# A nanobody against a phospholipase/carboxylesterase/thioesterase domain

A single tryptophan marked the site, on a helical stretch flanked by loops. The target was a bacterial phospholipase/carboxylesterase/thioesterase domain-containing protein, and the binder was a nanobody. Every structure and binding effect here was computed, not measured.

Target sequence: MNKDIITIGDKQSADINLIWFHGYGANNWSFEPFIKLLNLNLDGRLHVIMPNATMDAGKRSWYPLPKYIDGKVEENNQGLLHSKKLISQLLDEHIDENKRIYLGGFSQGAALSLSMGLANDIKCEGIIAISGYVPSAQELSITNKDVEIYIAHGNKDMTITIDAYNKSIEFLKENGYEPIQFVDDCGHTISKRMIESLTSWLHEKL

Starting nanobody, numbered sequentially along its chain: QVQLQESGGGLVQAGGSLRLSCAASGSSFNFHYMGWYRQAPGKQREFVAISIFGKILIAGSVKGRFTISRDNAKNTVYLQMNSLEPEDTAVYYCNVVQGNIVYWGQGTQVTVSA

The predicted pose of the binder on its target:
Amino acid sequence: MNKDIITIGDKQSADINLIWFHGYGANNWSFEPFIKLLNLNLDGRLHVIMPNATMDAGKRSWYPLPKYIDGKVEENNQGLLHSKKLISQLLDEHIDENKRIYLGGFSQGAALSLSMGLANDIKCEGIIAISGYVPSAQELSITNKDVEIYIAHGNKDMTITIDAYNKSIEFLKENGYEPIQFVDDCGHTISKRMIESLTSWLHEKL
Amino acid sequence: QVQLQESGGGLVQAGGSLRLSCAASGSSFNFHYMGWYRQAPGKQREFVAISIFGKILIAGSVKGRFTISRDNAKNTVYLQMNSLEPEDTAVYYCNVVQGNIVYWGQGTQVTVSA
């Protein structure tokens, strides 16, 4: 059942319902302090649902990672599509489509949020992607034309490089999006300045 | 690899006080996130108090009675628990977050008798 889900904030009084996806190998507990701080900054106006990915080879993963063979990236789009379907089914009982829904995450969770939000796997009005990328971009069936996107990244990120970030930004702009961008002088992390920037952006949406 | 050692738990009468300590080792740098959680039998683990980026968050059920503080030189976080009630009976866990990984202590039992 859903014993692995953390919820933060009050569903009745919140203006925005956020689904937050953790990074590869992490879990929802890794991000609870960040989400609590974010919600404090927003005067408790978020209701946040934080699922856990299933275990795969000893690590929590939302979808099959890209393979790196001879310097080439090979993405598993069919595995991604399968995973997105299962995740959507898992979250169906926790989502009220009559409410304002945002998807967000860090690293693999940010990538998942972009993929699911742009393709309307979960209907949402906003996407928050920190230190992510657009997975299988060339195969992505974009159907959510009105979604608003916040993207943050570290310029020293050695896990998902600034070049990969720039390619994701180019893809979004080519598809008619104008993401709000924040690049900080940090590595693969959520920095204090990213929290402040995201807070400002969400204040504008409340 | 980060290791956490809680101490200061025990048995106390209602209205009493306890101070929990949690020392982090295996790291040479300060943590931006240190916190206390608790779990009573048959209940979910719940937030008690967090210190994050210089901000303090306290659960409503213990606000005014519990205080979190930290000693950065010792990589130690403290939970001062005053005016204890039987409902505060639980195993208390500290945690830290480093990068993308959360580290938990093994927990210390706090039992508040009527």

The nanobody's framework residues Tyr37 and Trp104 lay against that tryptophan, the target's Trp29. Each step mutated the parent, meaning the best nanobody so far.

## The edges of the helical face

We begin with Phe53→Leu in CDR2 and Ile101→Glu in CDR3, which were predicted to be a large step backward. Phe53 had rested on the target's Lys192 and Ile195, while Ile101 only grazed Gly25 and Ser30. No reliable pose emerged, so the new contacts could not be read.

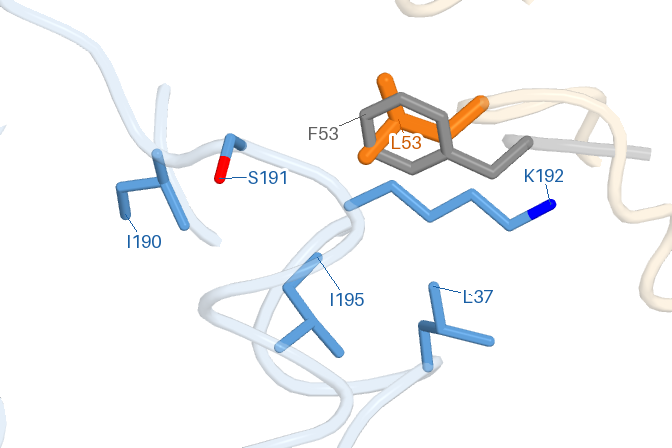
Phe53→Leu near target Lys192 and Ile195, with the old side chain gray, the new one orange and target residues blue. These views use one predicted model apiece and draw its polar contacts as dashes; only those that persist from model to model count as bonds in the text.

Tyr33→Ser in CDR1, with Ile101→Gln, greatly enhanced predicted affinity. The serine still touched the target's Pro33, the glutamine remained peripheral, and the binder's Phe53 gained target Ser191. Removing a bulky ring may have let the loops settle, though neither mutation was tested alone. Both were kept.

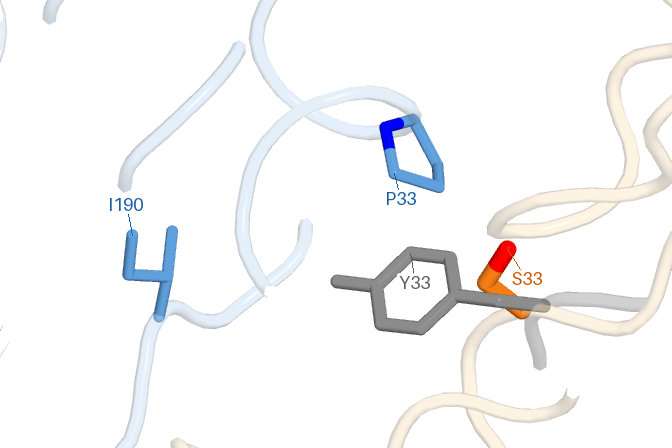
Tyr33→Ser with target Pro33 and Ile190.

Leu57→Tyr, Gly99→Asn and Asn100→Tyr produced much looser predicted binding than the parent. Tyr100 traded the asparagine's hydrogen bonds to the target's Gly23 and Tyr24 backbone for bonds to Thr189 and the Ile190 backbone. Tyr57 added target Leu37, and Asn99 held no steady contact. The binder's Phe53 lost Ser191 and Lys192, suggesting that the larger residues shifted the fit.

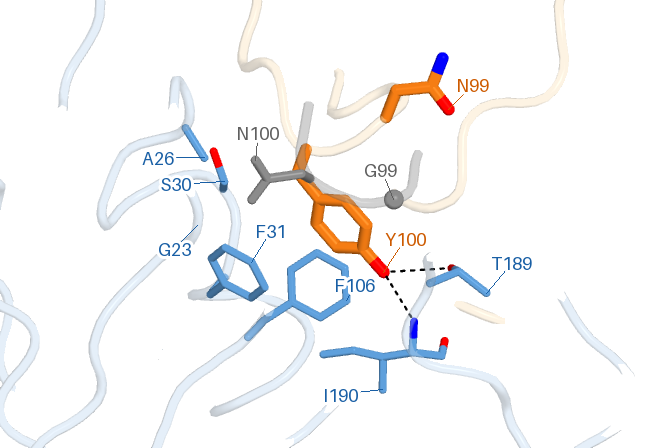
Asn100→Tyr and Gly99→Asn with target Phe31, Phe106, Thr189 and Ile190.

## CDR2 along the helix

What Ile52→Leu and Leu57→Phe did to modelled binding was weaken it sharply. Leu52 kept the target's Pro33 and Leu37, and Phe57 added Leu37 to Lys36 and Leu40. The contacts did not explain the loss.

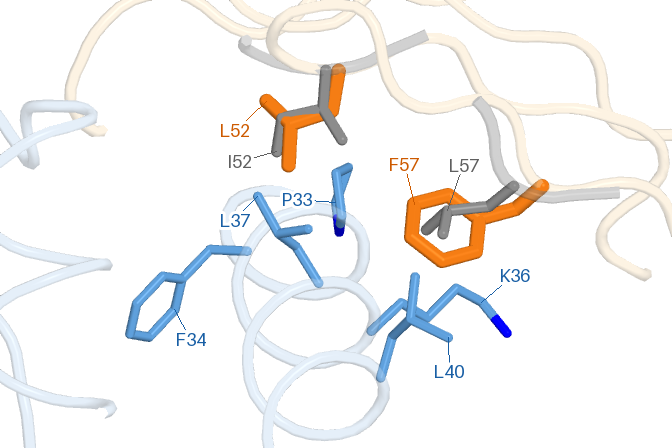
Leu57→Phe and Ile52→Leu with target Pro33, Lys36, Leu37 and Leu40.

Phe53→Ile with Leu57→Met was another large predicted setback. Met57 kept its target partners and added Leu37, but Ile53 held only Lys192, losing Ser191 and Ile195. A short, branched side chain probably could not cover the same surface as the ring.

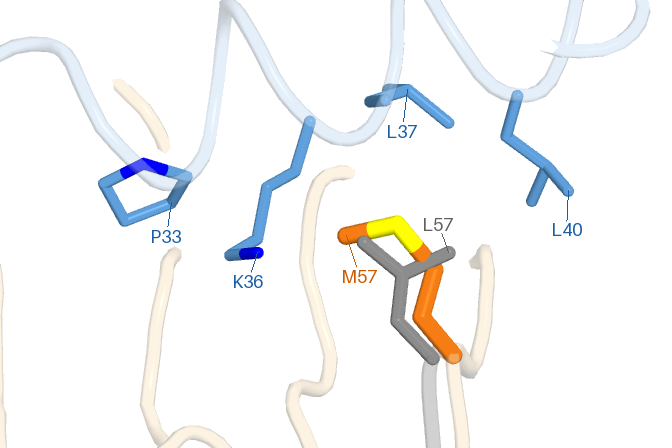
Leu57→Met with target Lys36, Leu37 and Leu40.

The variant combining Ile52→Pro, Phe53→Tyr and Asn100→Ser had greatly reduced computed affinity. Pro52 lost the target's Leu37, and Ser100 kept only a backbone hydrogen bond to Ser30. New hydrogen bonds, from Tyr53 to the target's Ile190 backbone and from binder His32 to Thr189, apparently could not repay the lost packing.

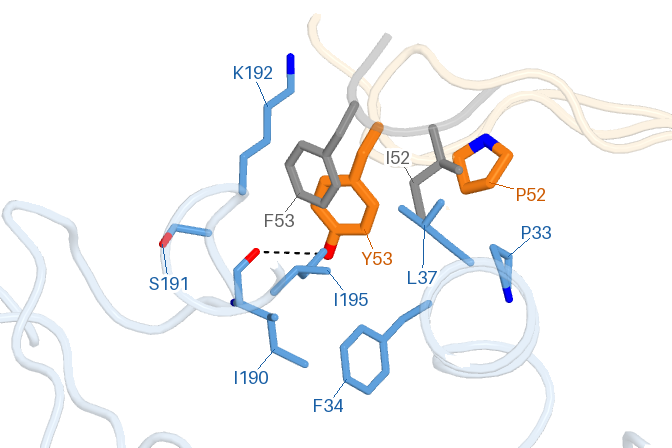
Phe53→Tyr and Ile52→Pro with target Pro33, Leu37, Ile190 and Lys192.

Ile50→Trp, Ile52→Glu and Asn100→His gave far looser predicted binding, with no dependable pose. Both isoleucines had lain on the target's Pro33, and Asn100 had reached Phe31 and Phe106. Bulk or charge beside that nonpolar proline plausibly disrupted the fit.

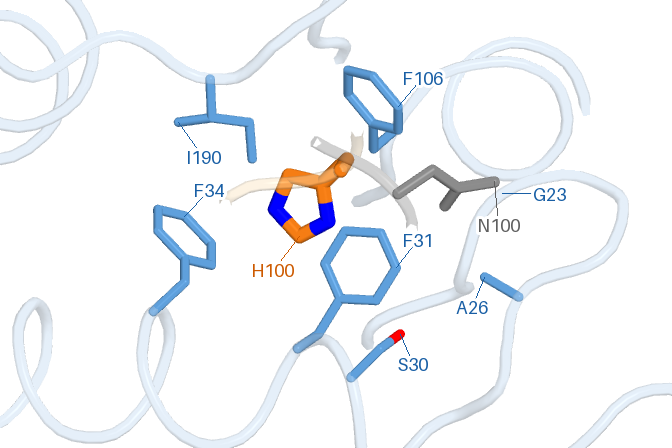
Asn100→His with target Phe31, Phe34 and Phe106.

## The phenylalanine cluster and the helix beside it

Lys55→Arg and Asn100→Met strengthened modelled binding. Arg55 kept the target's Leu37 and added a hydrogen bond to Asn41. Met100 gave up the asparagine's hydrogen bonds and nestled among target Phe31, Phe34, Phe106, Thr189 and Ile190, a setting that should suit a flexible, nonpolar chain. The binder's His32 also bonded to Thr189, and its Gln101 reached Ala26. The pair shared the credit and entered the parent.

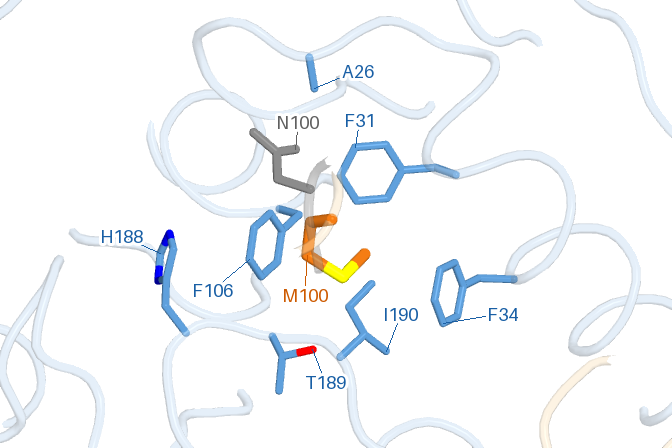
Asn100→Met with target Phe31, Phe34, Phe106, Thr189 and Ile190.

Leu57→Ile and Gln101→Leu were predicted to fall far behind this parent. Ile57 kept the same target partners, but Leu101 lost Ala26. The binder's Met100 left Thr189 and Ile190, and its His32 lost the Thr189 bond, so the damage may have been indirect.

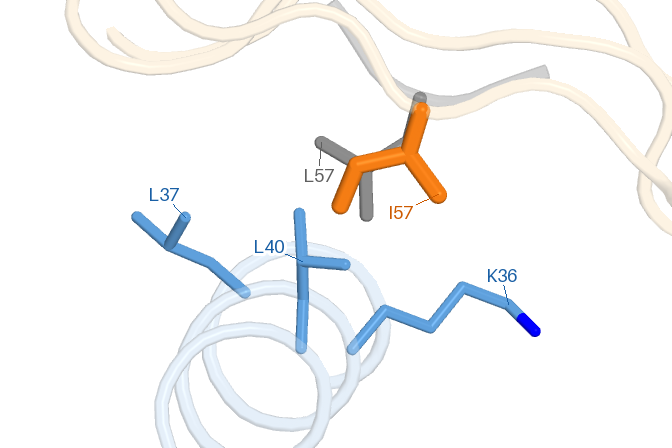
Leu57→Ile with target Lys36, Leu37 and Leu40.

Val97→Ser with Met100→Glu strongly reduced predicted affinity. Ser97 only brushed the target's Ser30, where valine had packed. Glu100 bonded to the target's Gly23 backbone but lost Phe34, Thr189 and Ile190. Burying a carboxylate among aromatic rings was probably costly.

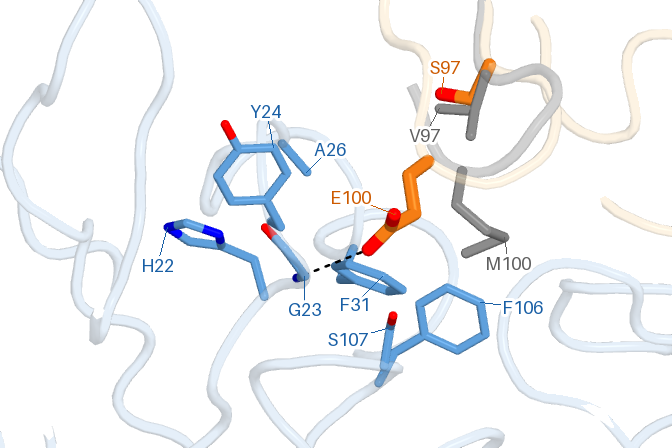
Met100→Glu and Val97→Ser with target Gly23, Ala26, Phe31 and Phe106.

Arg55→Asp and Leu57→Pro loosened computed binding considerably. Asp55 lost the target's Leu37 and Asn41 and merely skimmed Lys192, while Pro57 lost Lys36, Leu37 and Leu40. The pose shifted, perhaps because neither short residue could reach the helix.

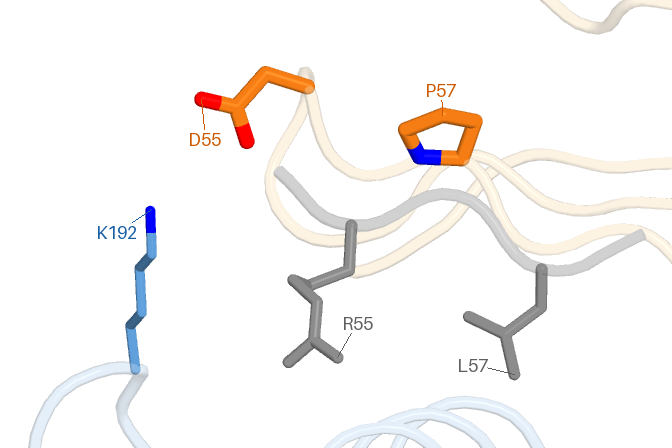
Arg55→Asp and Leu57→Pro with target Lys192, the old binder laid onto the new pose.

## CDR1 and CDR3 around the target's Thr189

His32→Arg and Ser33→His weakened predicted binding. Arg32 kept the bond to the target's Thr189 and added one to the Ile190 backbone, but left Phe34. His33 still touched target Pro33, while the binder's Gln101 lost Ala26 and its Val102 lost a backbone bond to Ser30. A larger CDR1 may have nudged CDR3 aside.

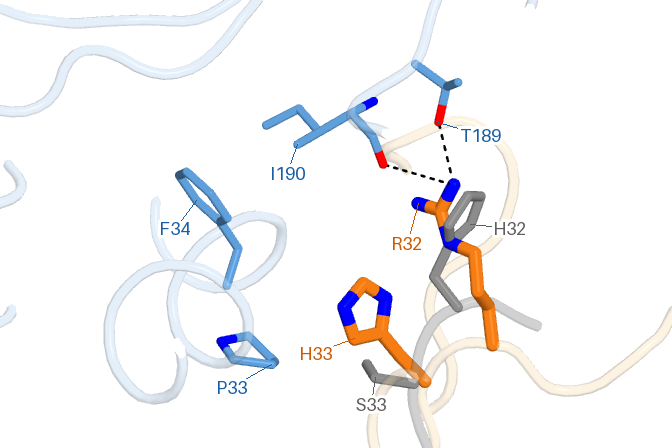
His32→Arg and Ser33→His with target Pro33, Phe34, Thr189 and Ile190.

His32→Glu, Ile56→Thr and Gln98→Tyr were a predicted improvement over the parent. Like histidine, the binder's Glu32 touched target Phe34 and bonded to Thr189. Positions 56 and 98 had no steady contact before or after, and binder Phe53 exchanged Ile195 for Leu37. These contacts left the gain unexplained, and all three mutations were carried forward.

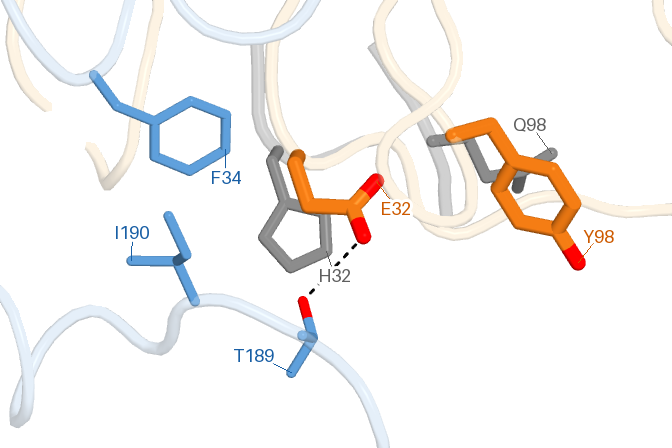
His32→Glu and Gln98→Tyr with target Phe34, Thr189 and Ile190.

The variant with Glu32→Ser and Tyr98→His had much lower modelled affinity. Ser32 seemed too short to reach the target's Phe34 or Thr189, and His98 stayed out of contact. The binder's Ile52 and Phe53 also lost Phe34.

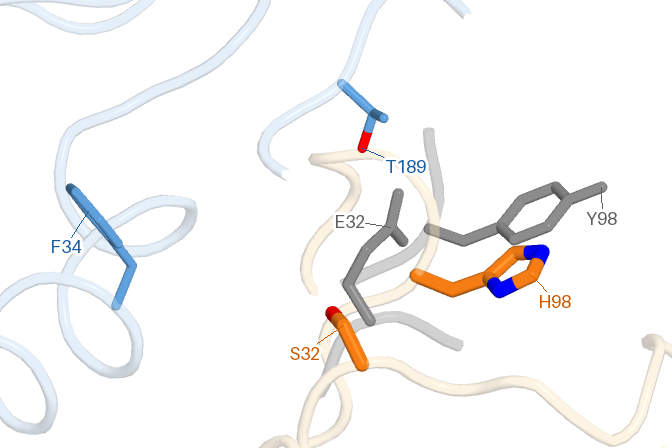
Glu32→Ser and Tyr98→His with target Phe34 and Thr189.

Glu32→Gly, Phe53→Ile and Leu57→Ile produced far looser predicted binding. Gly32 lost both target partners, Ile53 retained only Lys192, and Ile57 kept leucine's contacts. The binder's Ile52, Val97 and Met100 all came away from target Phe34, and uncovering that ring probably contributed.

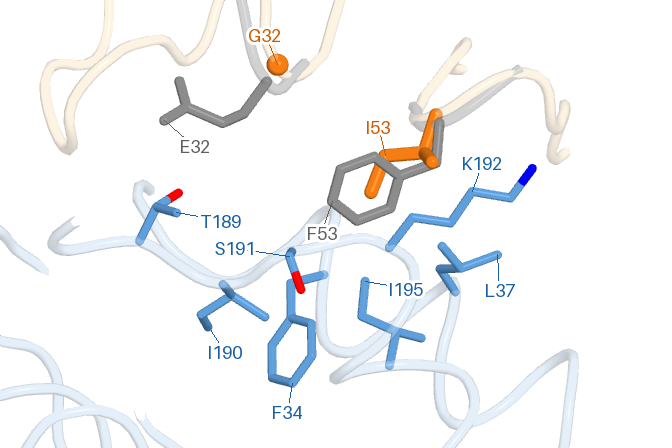
Phe53→Ile and Glu32→Gly with target Phe34, Leu37, Thr189 and Lys192.

Met100→Gln and Gln101→Ser weakened computed binding. Gln100 bonded to the target's Tyr24 backbone but lost Phe34, Thr189 and Ile190, while Ser101 lost Ala26. Binder Glu32, Ile52 and Phe53 left Phe34 too. An amide apparently could not replace methionine's nonpolar packing.

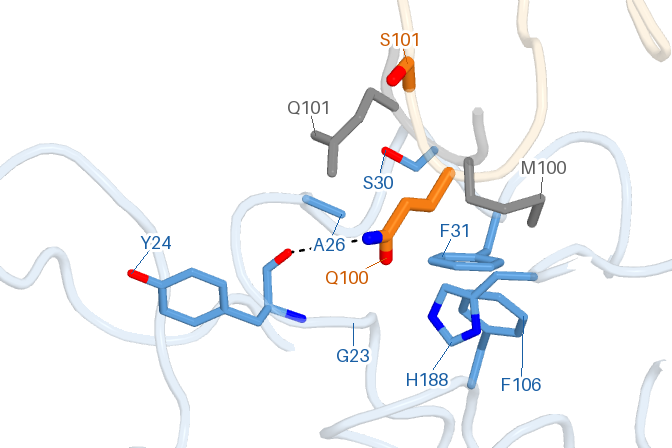
Met100→Gln and Gln101→Ser with target Tyr24, Ala26, Phe31 and Phe106.

## The interface as a whole

The best design carried His32→Glu, Tyr33→Ser, Lys55→Arg, Ile56→Thr, Gln98→Tyr, Asn100→Met and Ile101→Gln. It was predicted to bind far better than the starting nanobody, with a confidently modelled interface.

Final nanobody: QVQLQESGGGLVQAGGSLRLSCAASGSSFNFESMGWYRQAPGKQREFVAISIFGRTLIAGSVKGRFTISRDNAKNTVYLQMNSLEPEDTAVYYCNVVYGMQVYWGQGTQVTVSA

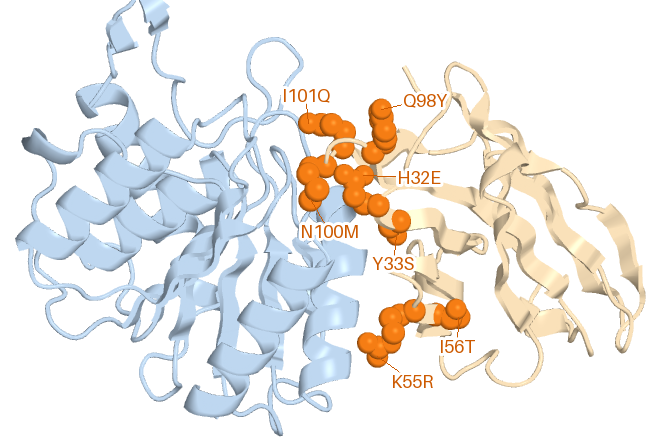
The final complex, with the target pale blue, the binder pale orange and side chains that differ from the start as orange spheres.

So what did this target want? Mutations always came in groups, so each preference remained an inference. The predictions favored nonpolar cover for the target's Phe31, Phe34 and Phe106, centered on methionine at binder position 100 with Val97 nearby. Along the helix, they favored the binder's Ile50, Ile52, Phe53 and Leu57 against target Pro33, Lys36, Leu37 and Leu40, with a small residue at binder position 33. The unchanged binder residues Tyr37, Val102 and Trp104 covered target Trp29.

Around that core, the predictions favored polar side chains with enough reach: binder Glu32 to target Thr189, Arg55 to Asn41, and Gln101 beside Ala26. They disfavored variants that shortened binder positions 32 or 55, replaced Ile52, Phe53 or Leu57, or swapped Met100 for a polar or charged residue. New hydrogen bonds did not rescue the designs that gave up packing on the target's Phe34.